Mutating a minibinder against an NlpC/P60 domain-containing protein

The target was an NlpC/P60 domain-containing protein from a Flavobacteriaceae bacterium.

Target sequence: MKKLLFLFVCTLILSSCGAKKIAQASKEPSREEKLTRIFKKYEKSPYVYGGTTIRGFDCSGFVQRVYLDAFKLSIPRTTKVLIKTGKKVKKNQFQPGDLLFFKPSKKYFHVGIYSGNQYFIHSSSSYGVSKTQLENPYWKKHFLYARRILTSK

Starting binder sequence: QTFLAYLARFSNRIGKKLYRIYQKLKSSRQREAFERRLRRLVEQKDSLSDEEILGMFEEFEAEIGGDEAFEEALRRQ

Co-folded model of the target and the binder:
């Protein structure tokens, strides 16, 4: 009686675990969905020079964090290195994950991530972590070009 | 500490400029962003020149202006 009860309990535990794994494997989120989720996590974080955490991000620190969290990819820390990374992308060919580079002042570059639907996410020097339209006149005026780091697949 | 107390930590030239920018802000989001930036700069002002401080708020003002222009264009459609 004791040995038969032990075998029954072990069988039930193993059956439950298998069903949950199959259900999860069928739902891989898109790059846009990953970016939206990670943006929501860091939304409202302030701009902090040199910042790399939810307590504050600079522009490239936010981009680096999002790439690590959303895509499990470590990318260079600074905008000056990032602006030379990956392949150049034409404006009509943006895909979620593309890096967008801007020159709002003579002294520094700014970087954000195209998140789809004519939006990009970034740590704005004025607002902190924000989702902004490409057609915003300030950002449109200062746009330089885009870079793609993520491979097709 | 109050907003005016933070402004008093700067020179008269800077304080007047910052107050003028603040008075033009049209939304609570913009005012909160300005106050947050001001509070942080009070903590760091001894490491920044007057021209660096003014430049940061001129950039802030330009970005805010872009947001306002976009919002206005949407309302006219």
């Amino acid at each position: 009686m004791k040995k038969l009860l032990f075998l029954f309990v072990c069988t039930l535990i193993l059956s439950s675990c298998g069903a949950k794994k199959i259900a999860q494997a069928s739902k891989e989120p898109s790059r846009e969905e990953k970016l939206t989720r990670i943006f929501k996590k860091y939304e409202k974080s302030p701009y902090v020079y040199g910042g790399t955490t939810i307590r504050g991000f600079d522009c490239s620190g936010f981009v680096q964090r999002v790439y690590l969290d959303a895509f499990k990819l470590s990318i260079p820390r600074t905008t000056k290195v990032l602006i030379k990374t990956g392949k150049k992308v034409k404006k009509n060919q943006f895909q979620p994950g593309d890096l967008l580079f801007f020159k709002p002042s003579k002294k520094y570059f700014h970087v954000g991530i195209y998140s789809g639907n004519q939006y990009f996410i970034h740590s704005s020097s004025s607002y902190g972590v924000s989702k902004t339209q490409l057609e915003n006149p300030y950002w449109k005026k200062h746009f330089l070009y885009a870079r793609r780091i993520l491979t097709s697949k | 500490q109050t907003f005016l107390a933070y402004l008093a930590r700067f020179s008269n030239r800077i304080g007047k400029k910052l107050y003028r920018i603040y008075q033009k802000l049209k939304s609570s989001r913009q005012r909160e962003a300005f106050e947050r930036r001001l509070r942080r700069l009070v903590e760091q002002k001894d490491s920044l020149s007057d021209e660096e401080i003014l430049g940061m708020f001129e950039e802030f003002e330009a970005e805010i202006g872009g947001d306002e222009a976009f919002e206005e264009a949407l309302r006219r459609q």

Every structure and every effect on binding described here was computed, and none was measured.

Design 1. Following R40L+D67V, the complex with the target was predicted to be less stable. In the starting binder, R40 on helix 3 had rested against the target's V48, while D67 on helix 4 had hydrogen-bonded to the target's Y127 and N136. The variant could not be placed reliably, so we cannot say what the new side chains touched. Valine has no side-chain group that could replace those hydrogen bonds, which was one plausible cost, but leucine also took away arginine's reach and charge. The starting binder remained the running best.

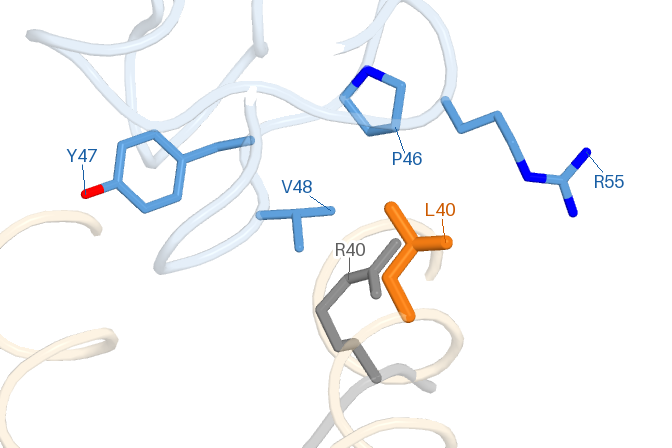
R40L near target residues P46, Y47, V48 and R55, with the old side chain in gray, the new one in orange and the target's residues in blue. Here and below, any dashes link polar atoms that lie close in one sampled model; the description keeps to bonds found in a majority of the models.

Design 2. With R36Y+E63D in place, the target was predicted to be engaged worse than by the running best. The binder's R36, on helix 3, had only grazed the target's P46 and Y127. Its E63, on helix 4, had been far more involved, hydrogen-bonding to the target's S124 and S126 and lying against Y127, Y138 and W139. Aspartate keeps the charge but is one carbon shorter, so it may have fallen short of the serines. With no dependable model of this complex, that remained an inference, and both mutations were dropped.

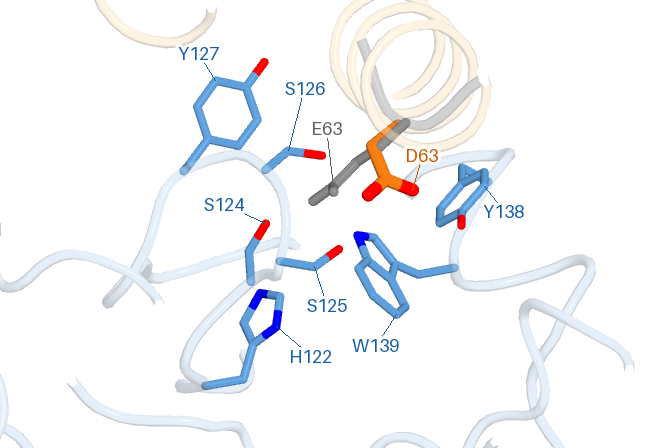
E63D, with the variant laid onto the earlier design's pose, among target residues S124, S125, S126, Y127, Y138 and W139.

Design 3. Next came G55E+E59V, and the predictions marked it as probably a better binder. Both positions lie on helix 4. G55 had made no lasting contact, whereas the new glutamate reached the backbone of the target's K106 and formed a hydrogen bond. V59 gave up the bond from E59 to the target's Y108 and only brushed P104, S105 and their neighbours. Elsewhere, the binder's R36 settled against the target's P46. In effect, the acidic group had moved one helical turn, to where it could meet a lysine-bearing target loop. Replacing glycine may also have steadied the helix. The pair was carried forward as the running best.

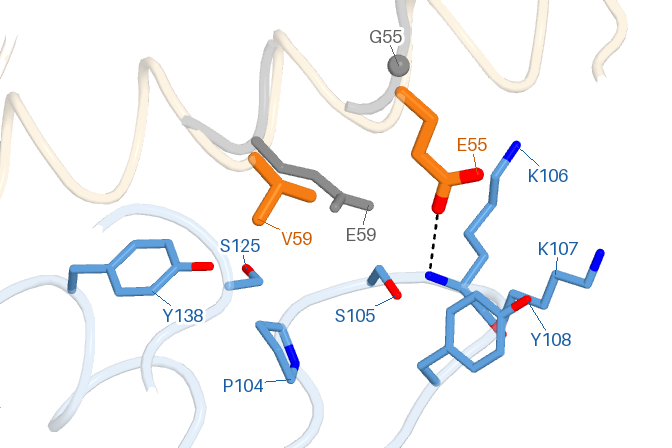
G55E+E59V beside target residues P104, S105, K106, K107 and Y108.

Design 4. Variant A33V+M56F, modelled against the target, showed a large predicted loss in affinity. The binder's A33, on helix 3, had sat against the target's Y127, and M56, on helix 4, had had no regular partner on the target. Both replacements added bulk, a branched side chain at one position and a rigid ring at the other. Either might have crowded the interface or disturbed the way the helices fit together, but no clear binding arrangement emerged to tell us. The running best stood.

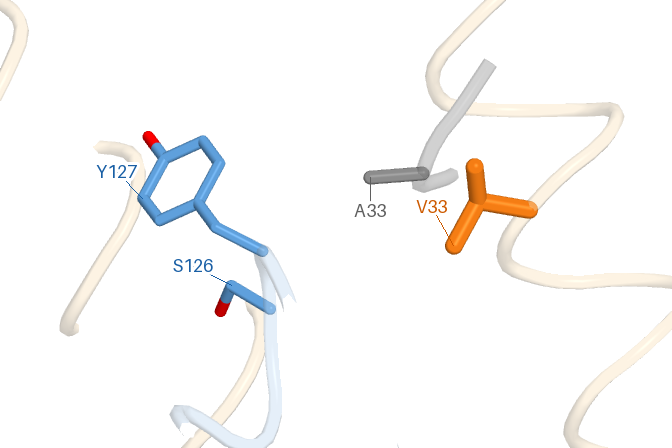
A33V next to target residues S126 and Y127.

Design 5. The binder with S27V+F70Y was predicted to underperform the running best by a wide margin. S27 lay in a binder loop and made no consistent contact. F70, on helix 4, had covered the target's Q133, E135, N136 and P137. Tyrosine adds a hydroxyl to that ring, which needs both room and a partner, while valine makes a loop less flexible. The variant's position on the target was too uncertain to separate these possibilities, and neither mutation was kept.

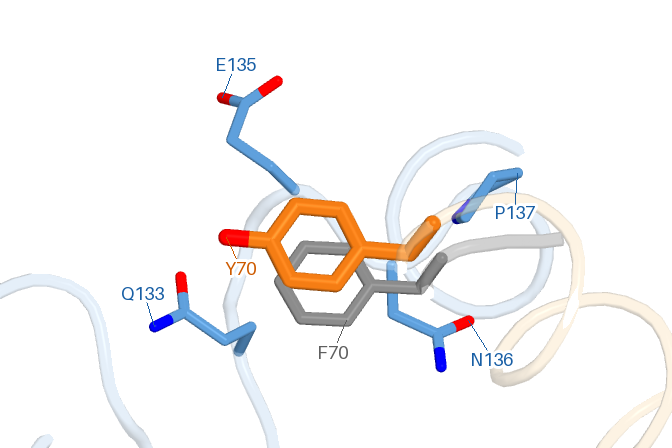
F70Y facing target residues Q133, E135, N136 and P137.

Design 6. Following R37N+F60L, the modelled complex was far less stable. The binder's R37, on helix 3, had hydrogen-bonded to the backbone of the target's S125, and F60, on helix 4, had leaned on the adjacent S126. Both mutations therefore shortened side chains that met the same target loop. That may have loosened the hold on it, although the prediction gave no trustworthy placement in which to check. The running best was unchanged.

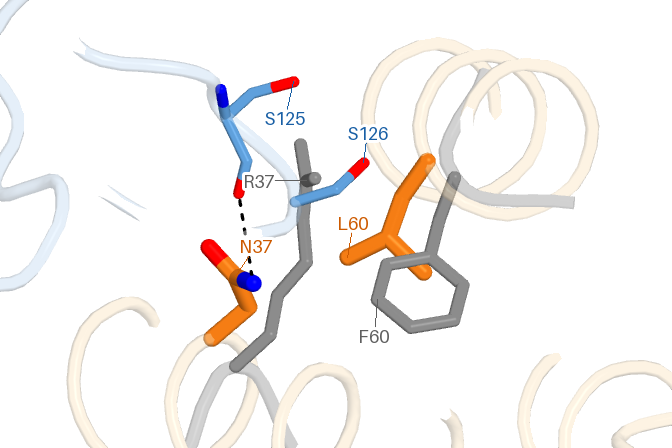
R37N+F60L beside target residues S125 and S126.

Design 7. With S28P+A33V in place, the target was predicted to be engaged better than by the running best. Position 28, at the start of helix 3, had no stable target contact as either serine or proline, and V33 lost the contact that alanine had made with the target's Y127. The binder's R29 and Q30 left Y127 too, and R29 lost a hydrogen bond to the target's S130. In exchange, the binder's R37 bonded to the side chain of the target's S125, and its L41 and L48 came to lie against the target's Y49.

Proline often suits the first turn of a helix, and the pair may have helped by reseating helix 3 toward that tyrosine. Since A33V had also been in design 4, its company evidently mattered. Both mutations joined the running best.

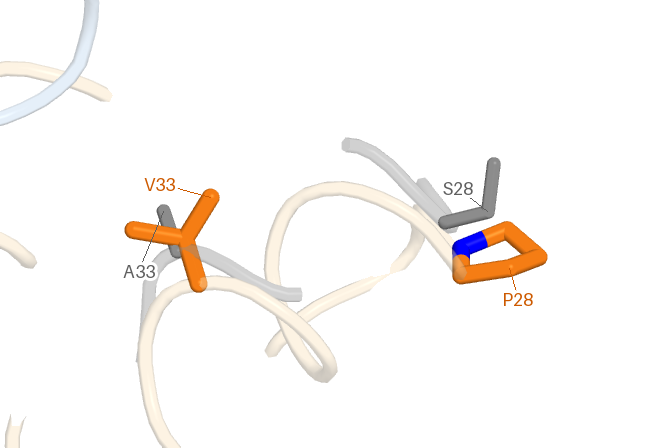
S28P+A33V, with the old binder laid onto the new pose and no target residue close enough to be drawn.

Design 8. For R13E+F60L, the computed verdict was probably a much worse binder. R13, on helix 2, had not been in regular contact with the target, so any effect of reversing its charge was presumably indirect. The binder's F60 had again been resting on the target's S126, and leucine offers a smaller surface than an aromatic ring. No convincing complex was obtained. This was a second loss involving F60L, though again with a companion mutation, and the pair was set aside.

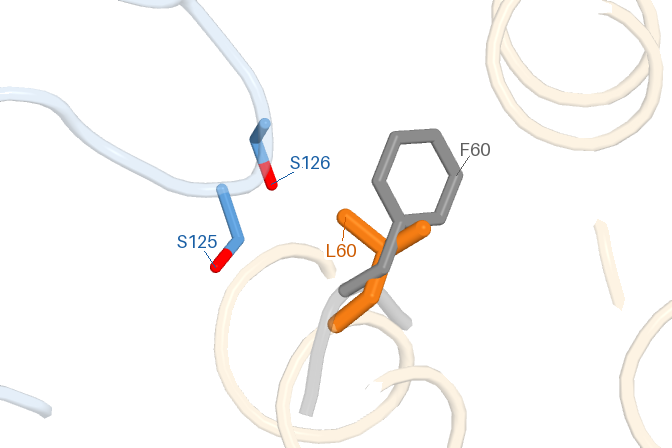
F60L next to target residues S125 and S126.

Design 9. Variant Q1M+R37N gave a large loss in predicted affinity. Q1, at the binder's amino terminus, had no persistent contact with the target. The binder's R37 by now lay against the target's Y47 and hydrogen-bonded to both the backbone and the side chain of S125. Asparagine is much shorter and uncharged, so it would struggle to bridge the same gap. However, the variant found no well-defined position on the target, and the cause of the loss stayed open. Design 7 remained the running best.

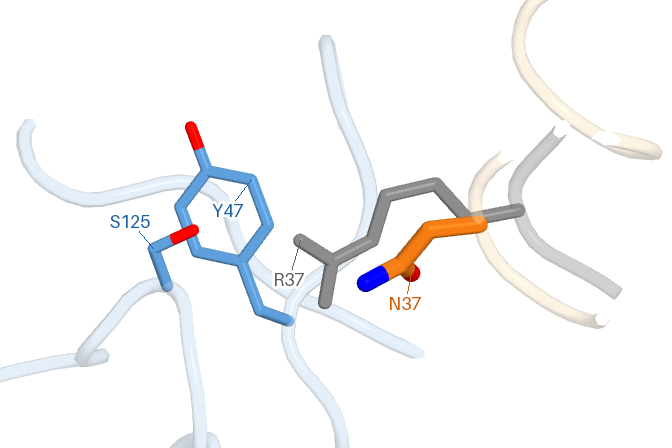
R37N, with the variant laid onto the earlier design's pose, near target residues Y47 and S125.

Design 10. The binder with R37N+D67Q was predicted to outbind the running best by a wide margin. N37 let go of the target's S125 and hydrogen-bonded instead to the backbone of Y47 and Y49. An amide can both donate and accept hydrogen bonds, which suits an exposed stretch of backbone. Q67 kept what aspartate had been doing, lying against the target's Y127 and bonding to N136, but without the negative charge. The binder's R40 gained contact with the target's Y49 and a bond to its backbone, F60 spread onto the target's S125, and F70 slipped off the target's E135.

R37N had fared very poorly on the same parent in design 9, so it did not guarantee a gain. Perhaps Q67 favored a placement in which N37 could reach its new partners, but neither mutation was tried alone. This design became the running best.

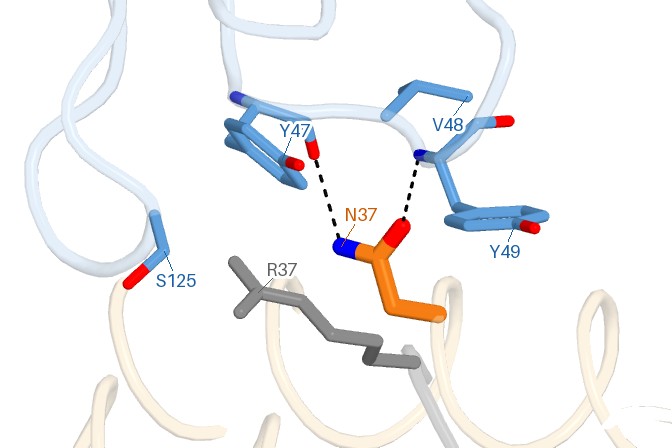
R37N among target residues Y47, V48, Y49 and S125.

Design 11. Following F60L+F70Y, the complex was computed to be much less stable. L60 still touched the target's S125 and S126, as phenylalanine had. Y70 stayed against the target's N136 and P137 and exchanged its packing on Q133 for a hydrogen bond. These contacts did not explain so large a drop. The fit may have been looser, and a new hydrogen bond need not repay the cost of taking polar groups out of water. Both phenylalanines were retained.

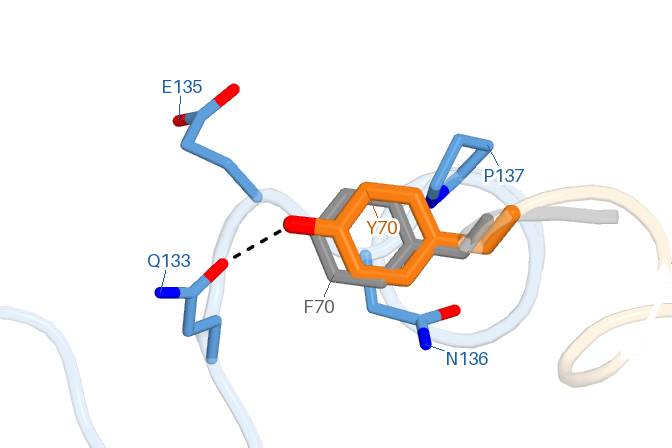
F70Y against target residues Q133, E135, N136 and P137.

Design 12. With R36L+F60L in place, the modelled binder engaged the target worse than the running best did. R36 had only skimmed the target's P46, V48 and R55, and L36 skimmed P46 alone. L60 again kept its neighbours, the target's S125 and S126. Nearby, however, the binder's E63 lost its hydrogen bond to the target's S124 and I64 came away from the target's Y127, although F70 regained the target's E135. Every design containing F60L had now lost, suggesting that the ring helped to seat helix 4, though the mutation was never isolated. The running best stayed.

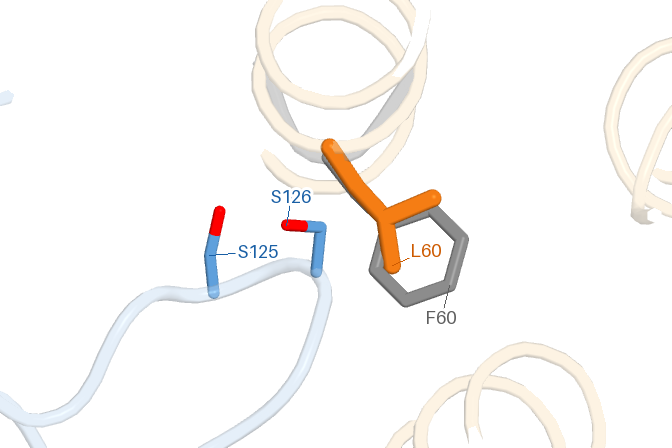
F60L alongside target residues S125 and S126.

Design 13. Then came R40Q+E63N, assessed computationally as probably a far worse binder. The binder's R40 had lain along the target's V48 and Y49 and bonded to the Y49 backbone. E63 had been hydrogen-bonded to the side chains of the target's S124, S125 and S126 and to backbone in that stretch, while resting against Y138 and W139. A carboxylate is well suited to such a cluster of donors, and asparagine has neither its charge nor glutamate's length. The variant could not be docked with any certainty. As in design 2, shortening residue 63 accompanied a loss, but R40Q may have contributed, and both were discarded.

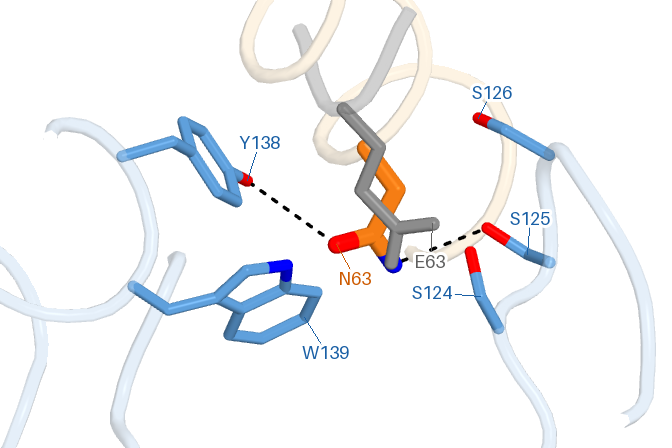
E63N among target residues S124, S125, S126, Y138 and W139.

Design 14. Variant R29Q+A62S showed essentially no change in predicted affinity. On helix 3, Q29 lost the hydrogen bond that arginine had made to the backbone of the target's K44. On helix 4, S62 kept alanine's contact with the target's Y138 and added a hydrogen bond to it. The two changes may have cancelled, or both may have mattered little. Neither was carried forward.

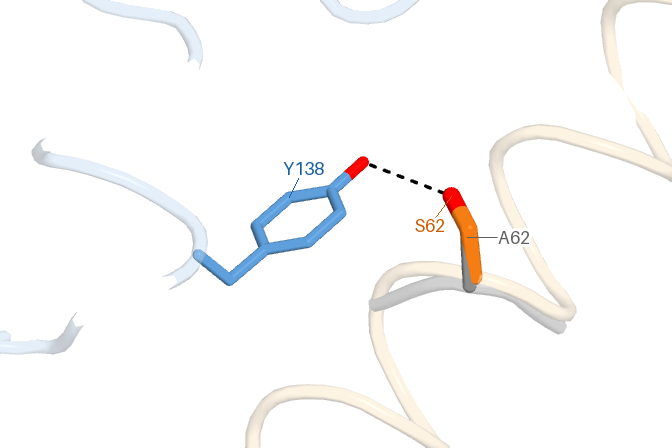
A62S next to target residue Y138.

Design 15. The binder with E55Q+F70L was expected to fall far short of the running best. E55 had hydrogen-bonded to the target's S105 and to the backbone of K106 and K107. Q55 kept most of this and also touched the target's Y108, but it lost the K106 bond and the negative charge that had complemented those lysines. L70 still met the target's N136 and P137 but no longer reached Q133. Weaker electrostatic attraction and a smaller packing surface were both reasonable explanations, and the running best was kept.

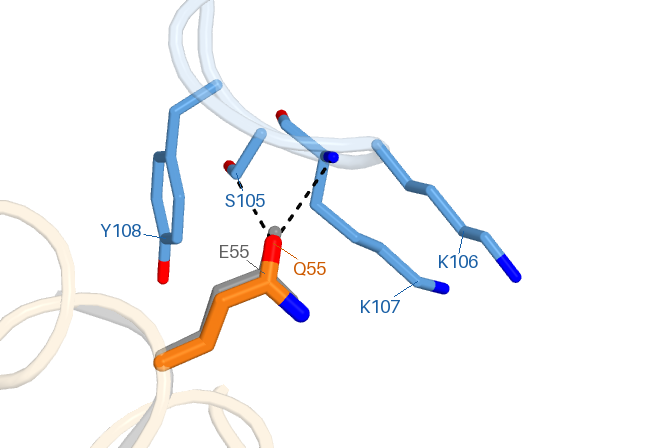
E55Q beside target residues S105, K106, K107 and Y108.

Design 16. Following A62M+I64E, the predicted stability of the complex fell sharply. The binder's A62 had fitted against the target's Y138, and I64 against the target's S126 and Y127. Methionine might have been too large for a spot where alanine and serine had fitted, and glutamate put a charge where a hydrophobic side chain had met an aromatic ring. No reliable structure was available to distinguish the two, and neither was adopted.

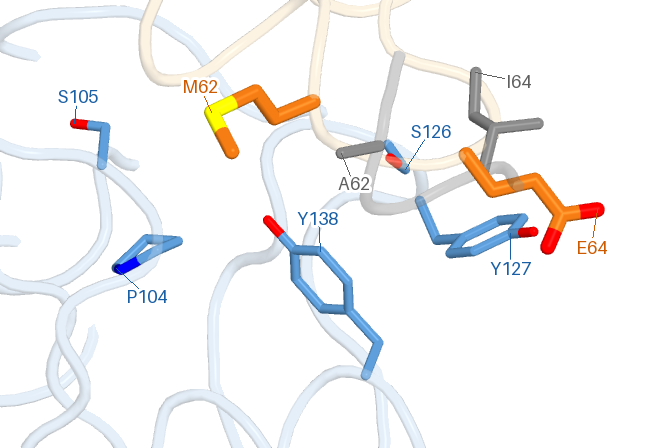
A62M+I64E near target residues P104, S105, S126, Y127 and Y138.

The best binder overall was design 10, which carried S28P+A33V+R37N+G55E+E59V+D67Q. It was predicted to bind far better than the starting binder, with a confidently modelled interface.

Final binder sequence: QTFLAYLARFSNRIGKKLYRIYQKLKSPRQREVFERNLRRLVEQKDSLSDEEILEMFEVFEAEIGGQEAFEEALRRQ

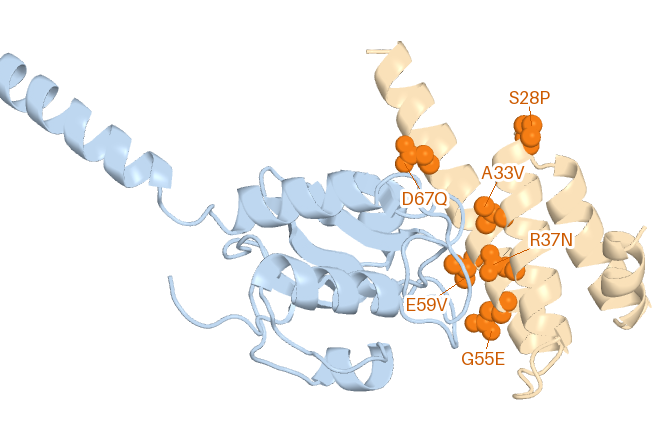
The whole final complex, with the target in pale blue, the binder in pale orange and the side chains that differ from the start as orange spheres.

What did this target want from a binder? Mutations always came in pairs, so the preferences at single positions are inferences. On helix 4, the predictions favored a full-length glutamate at binder position 63 for the target's S124 to S126, flanked by F60 and I64 as packing surfaces. They favored acidic binder residues facing the target's S105 to K107, with E55 bonding to the loop and E52 forming a salt bridge to K107, and a compact V59 against the target's P104. Farther along, they favored a small residue at binder position 62 against the target's Y138, glutamine at 67 for the target's Y127 and N136, and phenylalanine at 70 over the target's Q133, N136 and P137.

On helix 3, the predictions favored P28 together with V33, and backbone hydrogen bonds from N37 and R40 to the target's Y47 to Y49 stretch, with N37 succeeding only alongside Q67. The binder's L41, L48 and M56 supplied hydrophobic contact with the target's Y49. The predictions argued against shortening the binder's E63, neutralizing E55, or replacing R40, F60 or F70, and against combining bulk at position 62 with a charge at 64.